# Nanobody substitutions against an ArsR family regulator

The target is an ArsR family transcriptional regulator from Duganella.

Target sequence: MKTLTTITTCDEDQFIQYSRRVARLIDQGSELPEESHIMFGDPADLLKLLRADNRALFSAIKDHPGSVSDIAEHLQRQPNAVQRDINELERFGIVAIEKRLIPDHGYVEEVHLTAKRFKLEADLI

Starting nanobody, numbered sequentially: QVQLQESGGGLVQAGGSLRLSCAASGNISSLSIMGWYRQAPGKEREFVAAIRVDGRTTYADSVKGRFTISRDNAKNTVYLQMNSLKPEDTAVYYCASIQYGYWGQGTQVTVSS

All structures and binding effects described here are computed predictions and have not been measured.

## Round 1

Q: The starting nanobody is the first reference. In its CDR1, N27 grazes target A96 and E98, and S29 rests against target G93 and A96. In CDR2, R52 lies against target F15 and hydrogen-bonds to the C10 backbone. What do N27Y, S29K and R52V do together?

A: They come out far behind in the prediction. No reliable binding mode emerges, and the cause cannot be traced to one substitution.

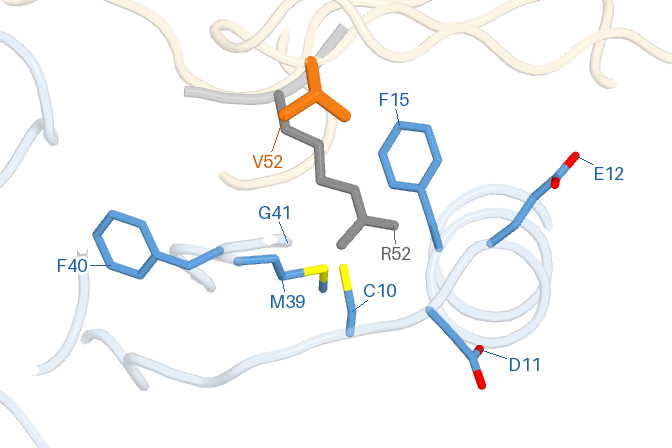
R52V near target C10, F15 and M39, with the old side chain gray, the new one orange and target residues blue. Each close-up shows one of several predicted models, with close polar atoms joined by dashes; some don't hold up in repeat predictions, and the text doesn't count them.

## Round 2

Q: Binder I28 and S32 in CDR1 touch target E90 and F92 respectively, while Q99 in CDR3 touches target H37. How do I28F, S32E and Q99S fare?

A: The set is predicted to be strongly deleterious, leaving the complex uncertain. A charge beside the target's F92 ring may be costly, but S32E is not tested alone.

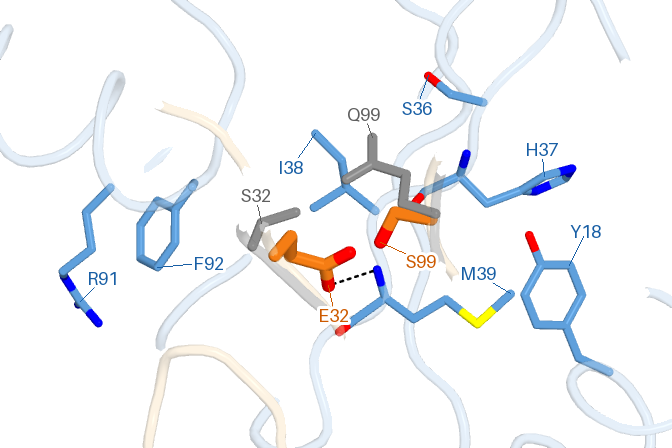
Q99S and S32E with target H37, I38, R91 and F92.

## Round 3

Q: G101 in CDR3 only brushes target V22, I26 and L32. What follows from G101Y?

A: It is expected to enhance affinity and becomes the reference. The ring settles against target V22, I26, L32 and P33, and the tyrosine hydrogen-bonds to target Y18 and the E35 backbone. It probably covers a hydrophobic patch that glycine leaves open, outweighing binder Q99's loosened contact with target H37.

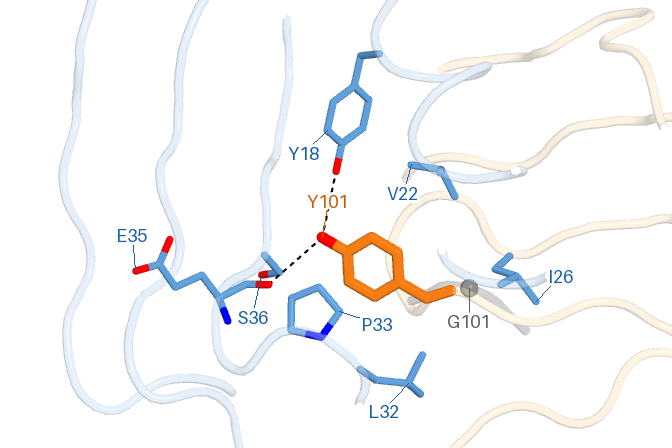
G101Y among target Y18, V22, I26, L32, P33 and E35.

## Round 4

Q: T58 in CDR2 sits against target E12, F15 and I16. How does T58I compare with the reference?

A: It is inferior by the score. Isoleucine keeps target E12 and F15 but loses I16. Binder F47 and I98 gain contact with F15, while R52 shifts from F15 to target F40. The hydrogen bonds from binder R52 and D54 to the target backbone at C10 and G41 disappear, so the cost may lie in disturbing these neighbours.

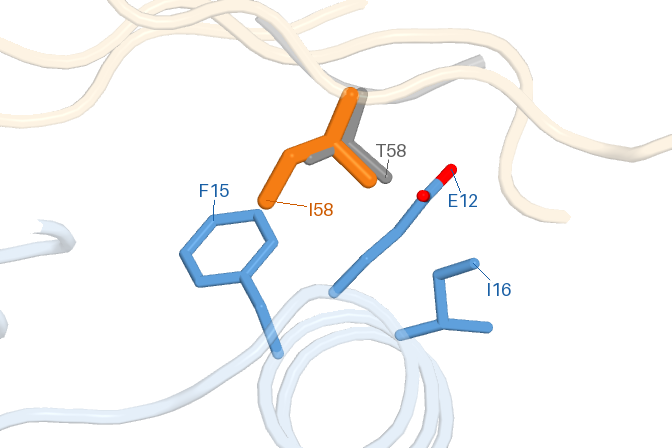
T58I beside target E12, F15 and I16.

## Round 5

Q: Binder Y101 covers target V22, I26, L32 and P33 and hydrogen-bonds to Y18 and the E35 backbone. What does Y101I do?

A: This design comes out behind in the prediction. Isoleucine touches target V22, L25 and P33 but gives up I26, L32 and the hydrogen bonds, and gains elsewhere do not compensate. Hydrophobicity alone seems a poor replacement for tyrosine's broad ring and hydroxyl.

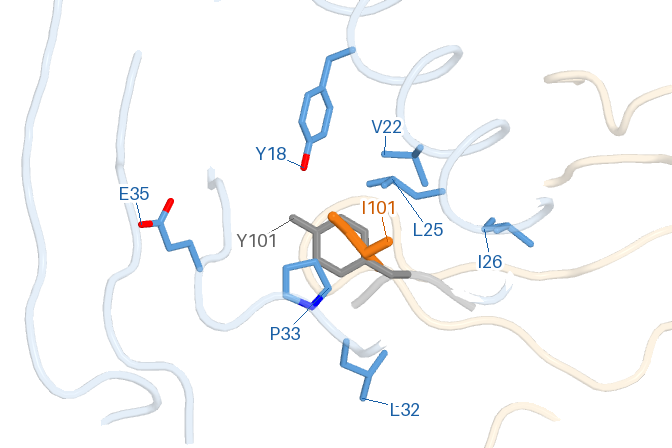
Y101I with target Y18, V22, L25, L32 and P33.

## Round 6

Q: In CDR2, D54 hydrogen-bonds to the target's G41 backbone near the like-charged D45, and T58 meets target E12, F15 and I16. Binder Q99 skims target S36, H37 and I38. What about D54I, T58R and Q99L?

A: A large drop in affinity is expected, and the binder cannot be placed reliably. Losing the aspartate's hydrogen bond or crowding in an arginine could each contribute.

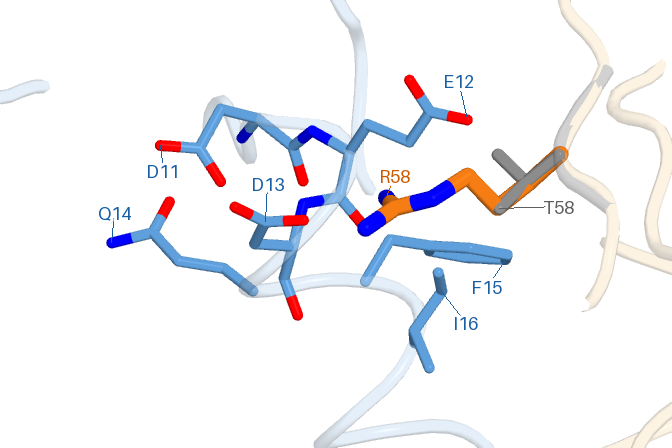
T58R near target E12, F15 and I16, with the variant laid onto the earlier design's pose.

## Round 7

Q: I33 in CDR1 leans on target F15. What is the effect of I33W?

A: It is predicted to be strongly deleterious, with no dependable complex. Tryptophan is also hydrophobic, so its bulk is the likely problem beside the target's ring.

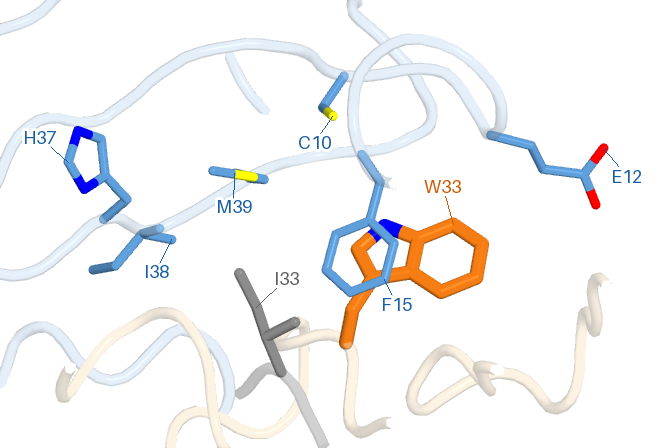
I33W near target F15, I38 and M39.

## Round 8

Q: Binder Y101 lies across target V22, I26, L32 and P33, with hydrogen bonds to Y18 and the E35 backbone. How does Y101E fare?

A: It falls far behind in the prediction, and its placement is unresolved. Glutamate probably pays to shed water on a nonpolar patch while offering no ring to cover it.

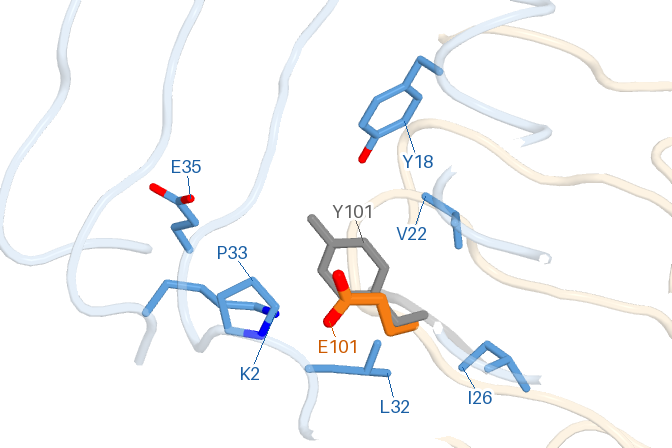
Y101E with target Y18, V22, I26, L32 and E35.

## Round 9

Q: I98 in CDR3 contacts Y18 and V22 on a target helix. What happens with I98W?

A: The substitution is expected to reduce affinity. Tryptophan keeps those partners and adds target F15 and S19, so the contacts do not explain the decline. The large ring may fit with some strain.

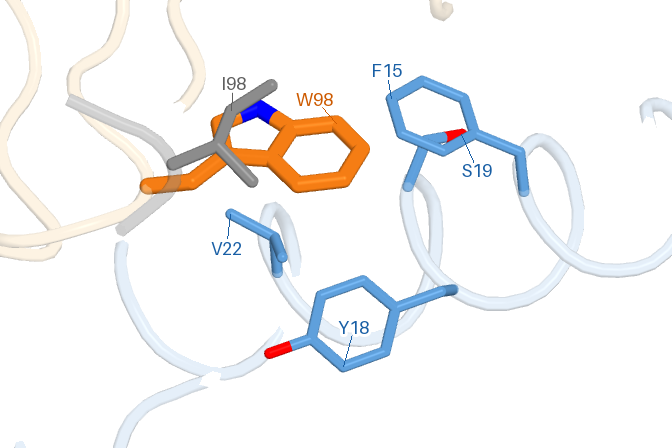
I98W against target F15, Y18, S19 and V22.

## Round 10

Q: Binder S30 in CDR1 has no stable partner, and R52 engages target F15 and the C10 backbone. Y59 in CDR2 grazes target E12 and I16, and Y100 in CDR3 grazes target K2, L32 and G93. What do S30F, R52H, Y59R and Y100K yield?

A: The combination is inferior by the score. F30 reaches target A96, R59 remains peripheral, and K100 finds no lasting contact. H52 keeps target F15 but loses the backbone hydrogen bond, one possible cost among several.

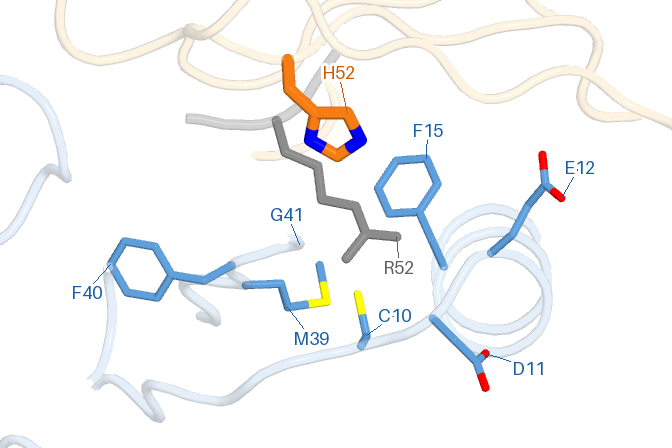
R52H near target C10, F15 and M39.

## Round 11

Q: With binder I98 resting on target Y18 and V22, how does I98Y compare?

A: It is predicted to be about neutral, so the reference stays. Like tryptophan, tyrosine spans target F15, Y18, S19 and V22, but it also hydrogen-bonds to S19. That bond, or a new one from binder T58 to target E12, may offset the cost of fitting a ring here.

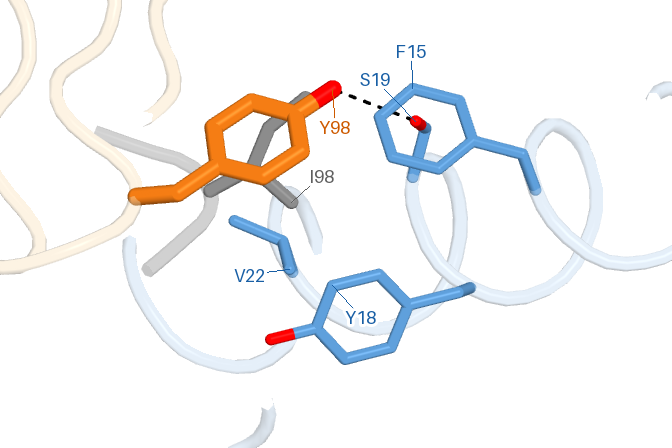
I98Y against target F15, Y18, S19 and V22.

## Round 12

Q: In CDR1, S29 brushes target E90, S30 has no steady partner, and S32 brushes target R91 and F92. Binder R52 meets target F15 and the C10 backbone. What results from S29G, S30P, S32A and R52Y?

A: Affinity is expected to fall sharply. P30 touches target E90, G29 and A32 hold no steady contacts, and Y52 retains only target F15. Binder Y37 and D54 also lose their hydrogen bonds to the target backbone at S19 and G41, suggesting a disturbance well beyond the substituted sites.

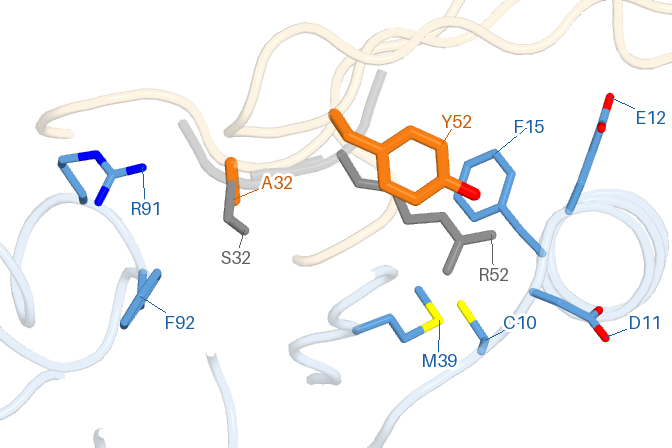
R52Y and S32A with target C10, F15, R91 and F92.

## Round 13

Q: R56 in CDR2 touches target G41. In CDR3, I98 meets target Y18 and V22, Q99 skims the target's S36 to I38 strand, and Y101 covers the patch around target L32. How do R56H, I98L, Q99R and Y101G fare?

A: They come out behind in the prediction. H56 keeps target G41, L98 trades target Y18 for S19, and R99 hydrogen-bonds to target T5 and S36. G101 leaves the patch nearly bare, which round 3 suggests accounts for part of the loss.

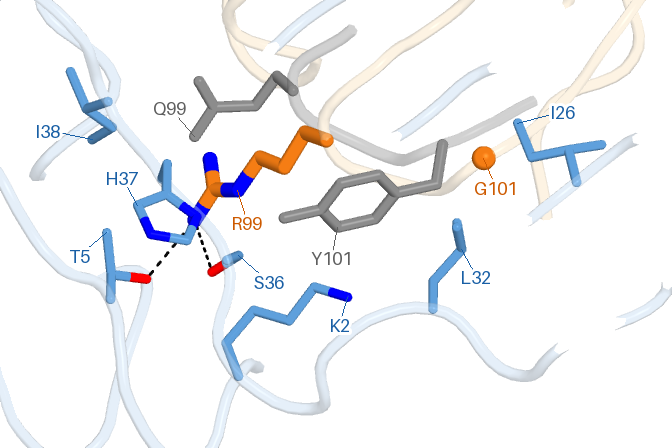
Q99R and Y101G with target T5, I26, L32 and S36.

## Round 14

Q: A50 and R52 in CDR2 both touch target F15, and R52 also bonds to the C10 backbone. Y102 in CDR3 grazes target I26. What do A50E, R52G and Y102K do?

A: The result is far inferior by the score, with no trustworthy binding mode. Adding a charge beside F15 while removing a side chain that covers it is a plausible cause.

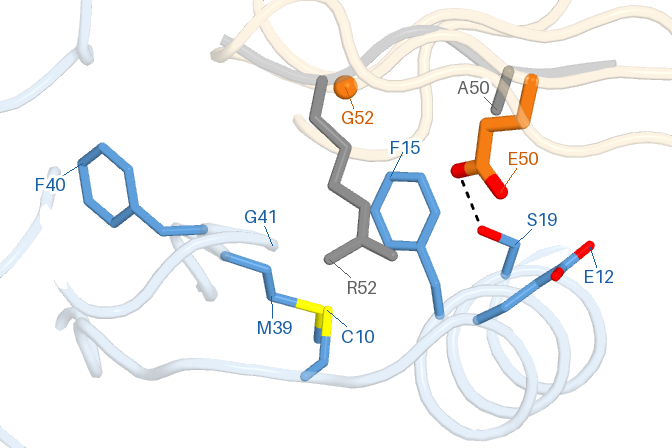
R52G and A50E around target C10, F15 and M39.

## Round 15

Q: Binder R56 touches target G41, and Y59 grazes target E12 and I16. Binder Q99 lightly meets target S36, H37 and I38, as Y100 does target K2, L32 and G93. What follows from R56T, Y59R, Q99N and Y100W?

A: The set is predicted to be strongly beneficial and becomes the reference. N99 hydrogen-bonds through its backbone to target S36 and also bonds to the H37 backbone, while W100 lies against target K2 and T114. T56 and R59 keep their predecessors' contacts. Firmer anchoring of CDR3 is a likely reason, though no substitution is isolated.

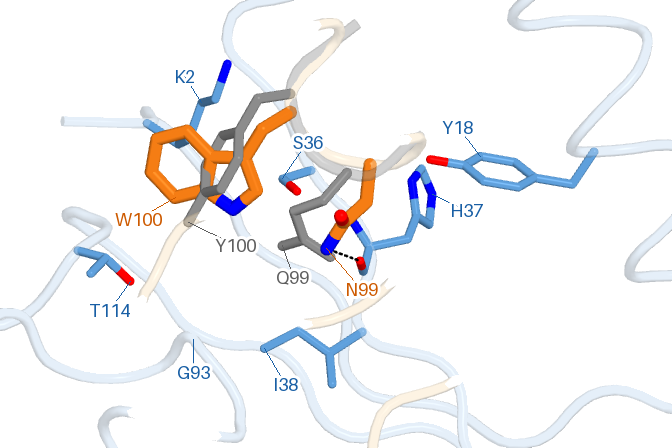
Q99N and Y100W with target K2, S36, H37 and T114.

## Round 16

Q: In CDR2, R52 now touches target F15 and M39 and hydrogen-bonds to the C10 and F40 backbones. V53 meets target F40 and F92, its backbone bonding to R91, and T58 meets target E12, F15 and I16. How do R52L, V53P and T58I compare?

A: They come out ahead in the prediction and are carried into the reference. L52 contacts target F15 and F40, P53 keeps F40 and F92, and I58 keeps threonine's partners. Hydrophobic contact with the phenylalanines seems to outweigh the hydrogen bonds lost at 52 and 53. T58I alone is unfavorable in round 4, so its effect may depend on its neighbours.

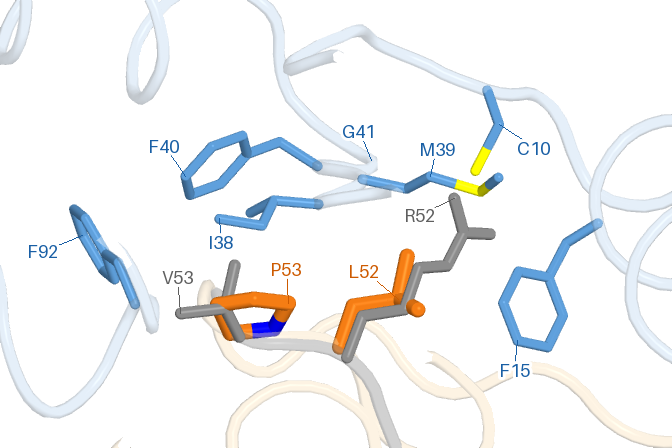
R52L and V53P with target F15, F40 and F92.

## Round 17

Q: Binder L52 touches target F15 and F40, and N99 bonds to target S36 and H37. Binder Y101 covers target V22, L32 and P33 and bonds to the E35 backbone. What about L52Y, N99E and Y101R?

A: This design is expected to reduce affinity greatly, and no clear complex forms in the model. A charge on the hydrophobic patch may be to blame, echoing Y101E, but the other substitutions could contribute.

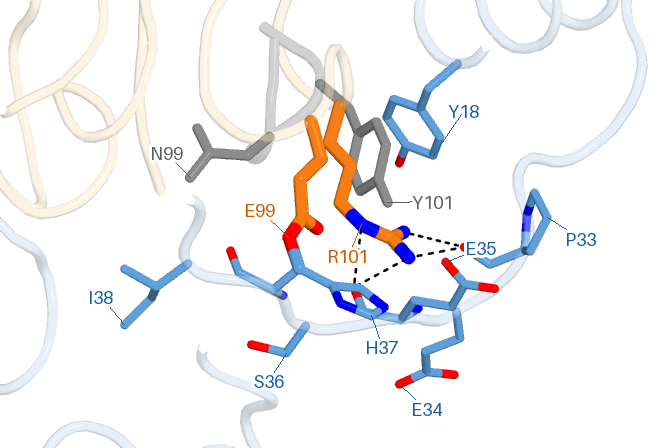
Y101R and N99E near target Y18, P33, E35, S36 and H37.

## Round 18

Q: Binder I33 nestles against target F15, I38 and M39. What does I33E do?

A: It is far inferior by the score. Glutamate retains only F15, probably because a carboxylate suits this nonpolar cluster poorly. Binder I28 and S29 lose contact with target E90 and G93, and Y37 loses its bond to the target's S19 backbone. A new salt bridge from binder E44 to target R24 does not compensate.

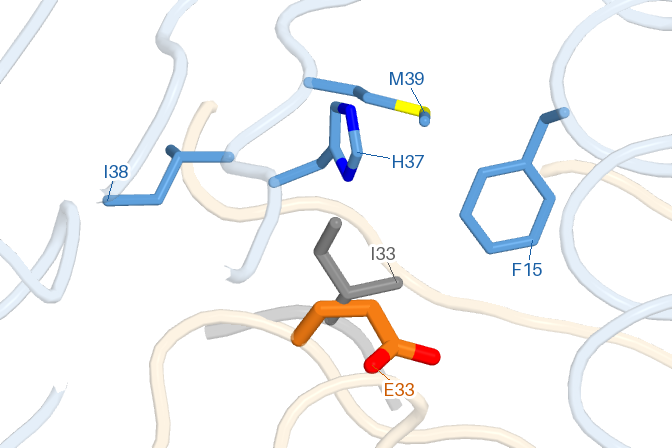
I33E beside target F15, I38 and M39.

## What the predictions favor

The best design comes from round 16 and carries R52L, V53P, R56T, T58I, Y59R, Q99N, Y100W and G101Y. It is far ahead of the start in the prediction, with a confidently modelled interface.

Final sequence: QVQLQESGGGLVQAGGSLRLSCAASGNISSLSIMGWYRQAPGKEREFVAAILPDGTTIRADSVKGRFTISRDNAKNTVYLQMNSLKPEDTAVYYCASINWYYWGQGTQVTVSS

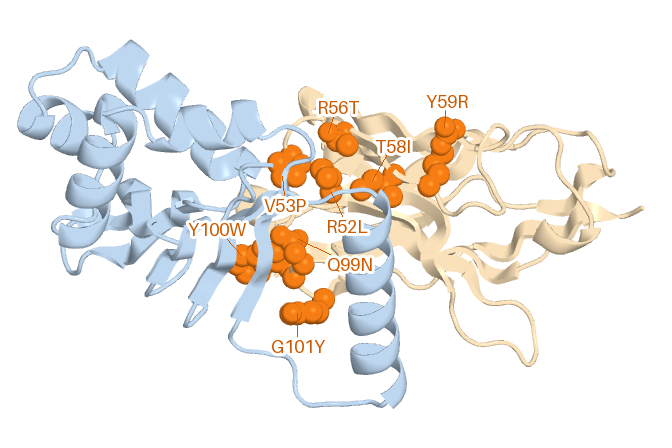
The final complex, with the target pale blue, the binder pale orange and side chains that differ from the start as orange spheres.

The predictions favor a nonpolar surround for target F15, supplied by binder I33, F47, A50, L52, I58 and I98, with P53 against target F40 and F92. Moderate size suits 33 and 98, although tyrosine is tolerated at 98. The residues at 52, 53 and 58 are supported only as a group.

In CDR3, the clearest preference is tyrosine at 101, covering target V22, L32 and P33 and bonding to the E35 backbone. N99 along the target's S36 and H37 strand and W100 against target K2 and T114 are favored as part of a set.

Polar contacts also hold the modelled interface, though none of these is tested alone. Binder R45 and K64 form salt bridges with target D27 and E12, while binder S32, Y37 and D54 hydrogen-bond to the target backbone at F92, S19 and G41 respectively.

The predictions argue against glutamate at 33 or 101, tryptophan at 33 or 98, and trading the ring at 101 for isoleucine. They favor side chains that fit the target's hydrophobic patches without adding charge or excess bulk.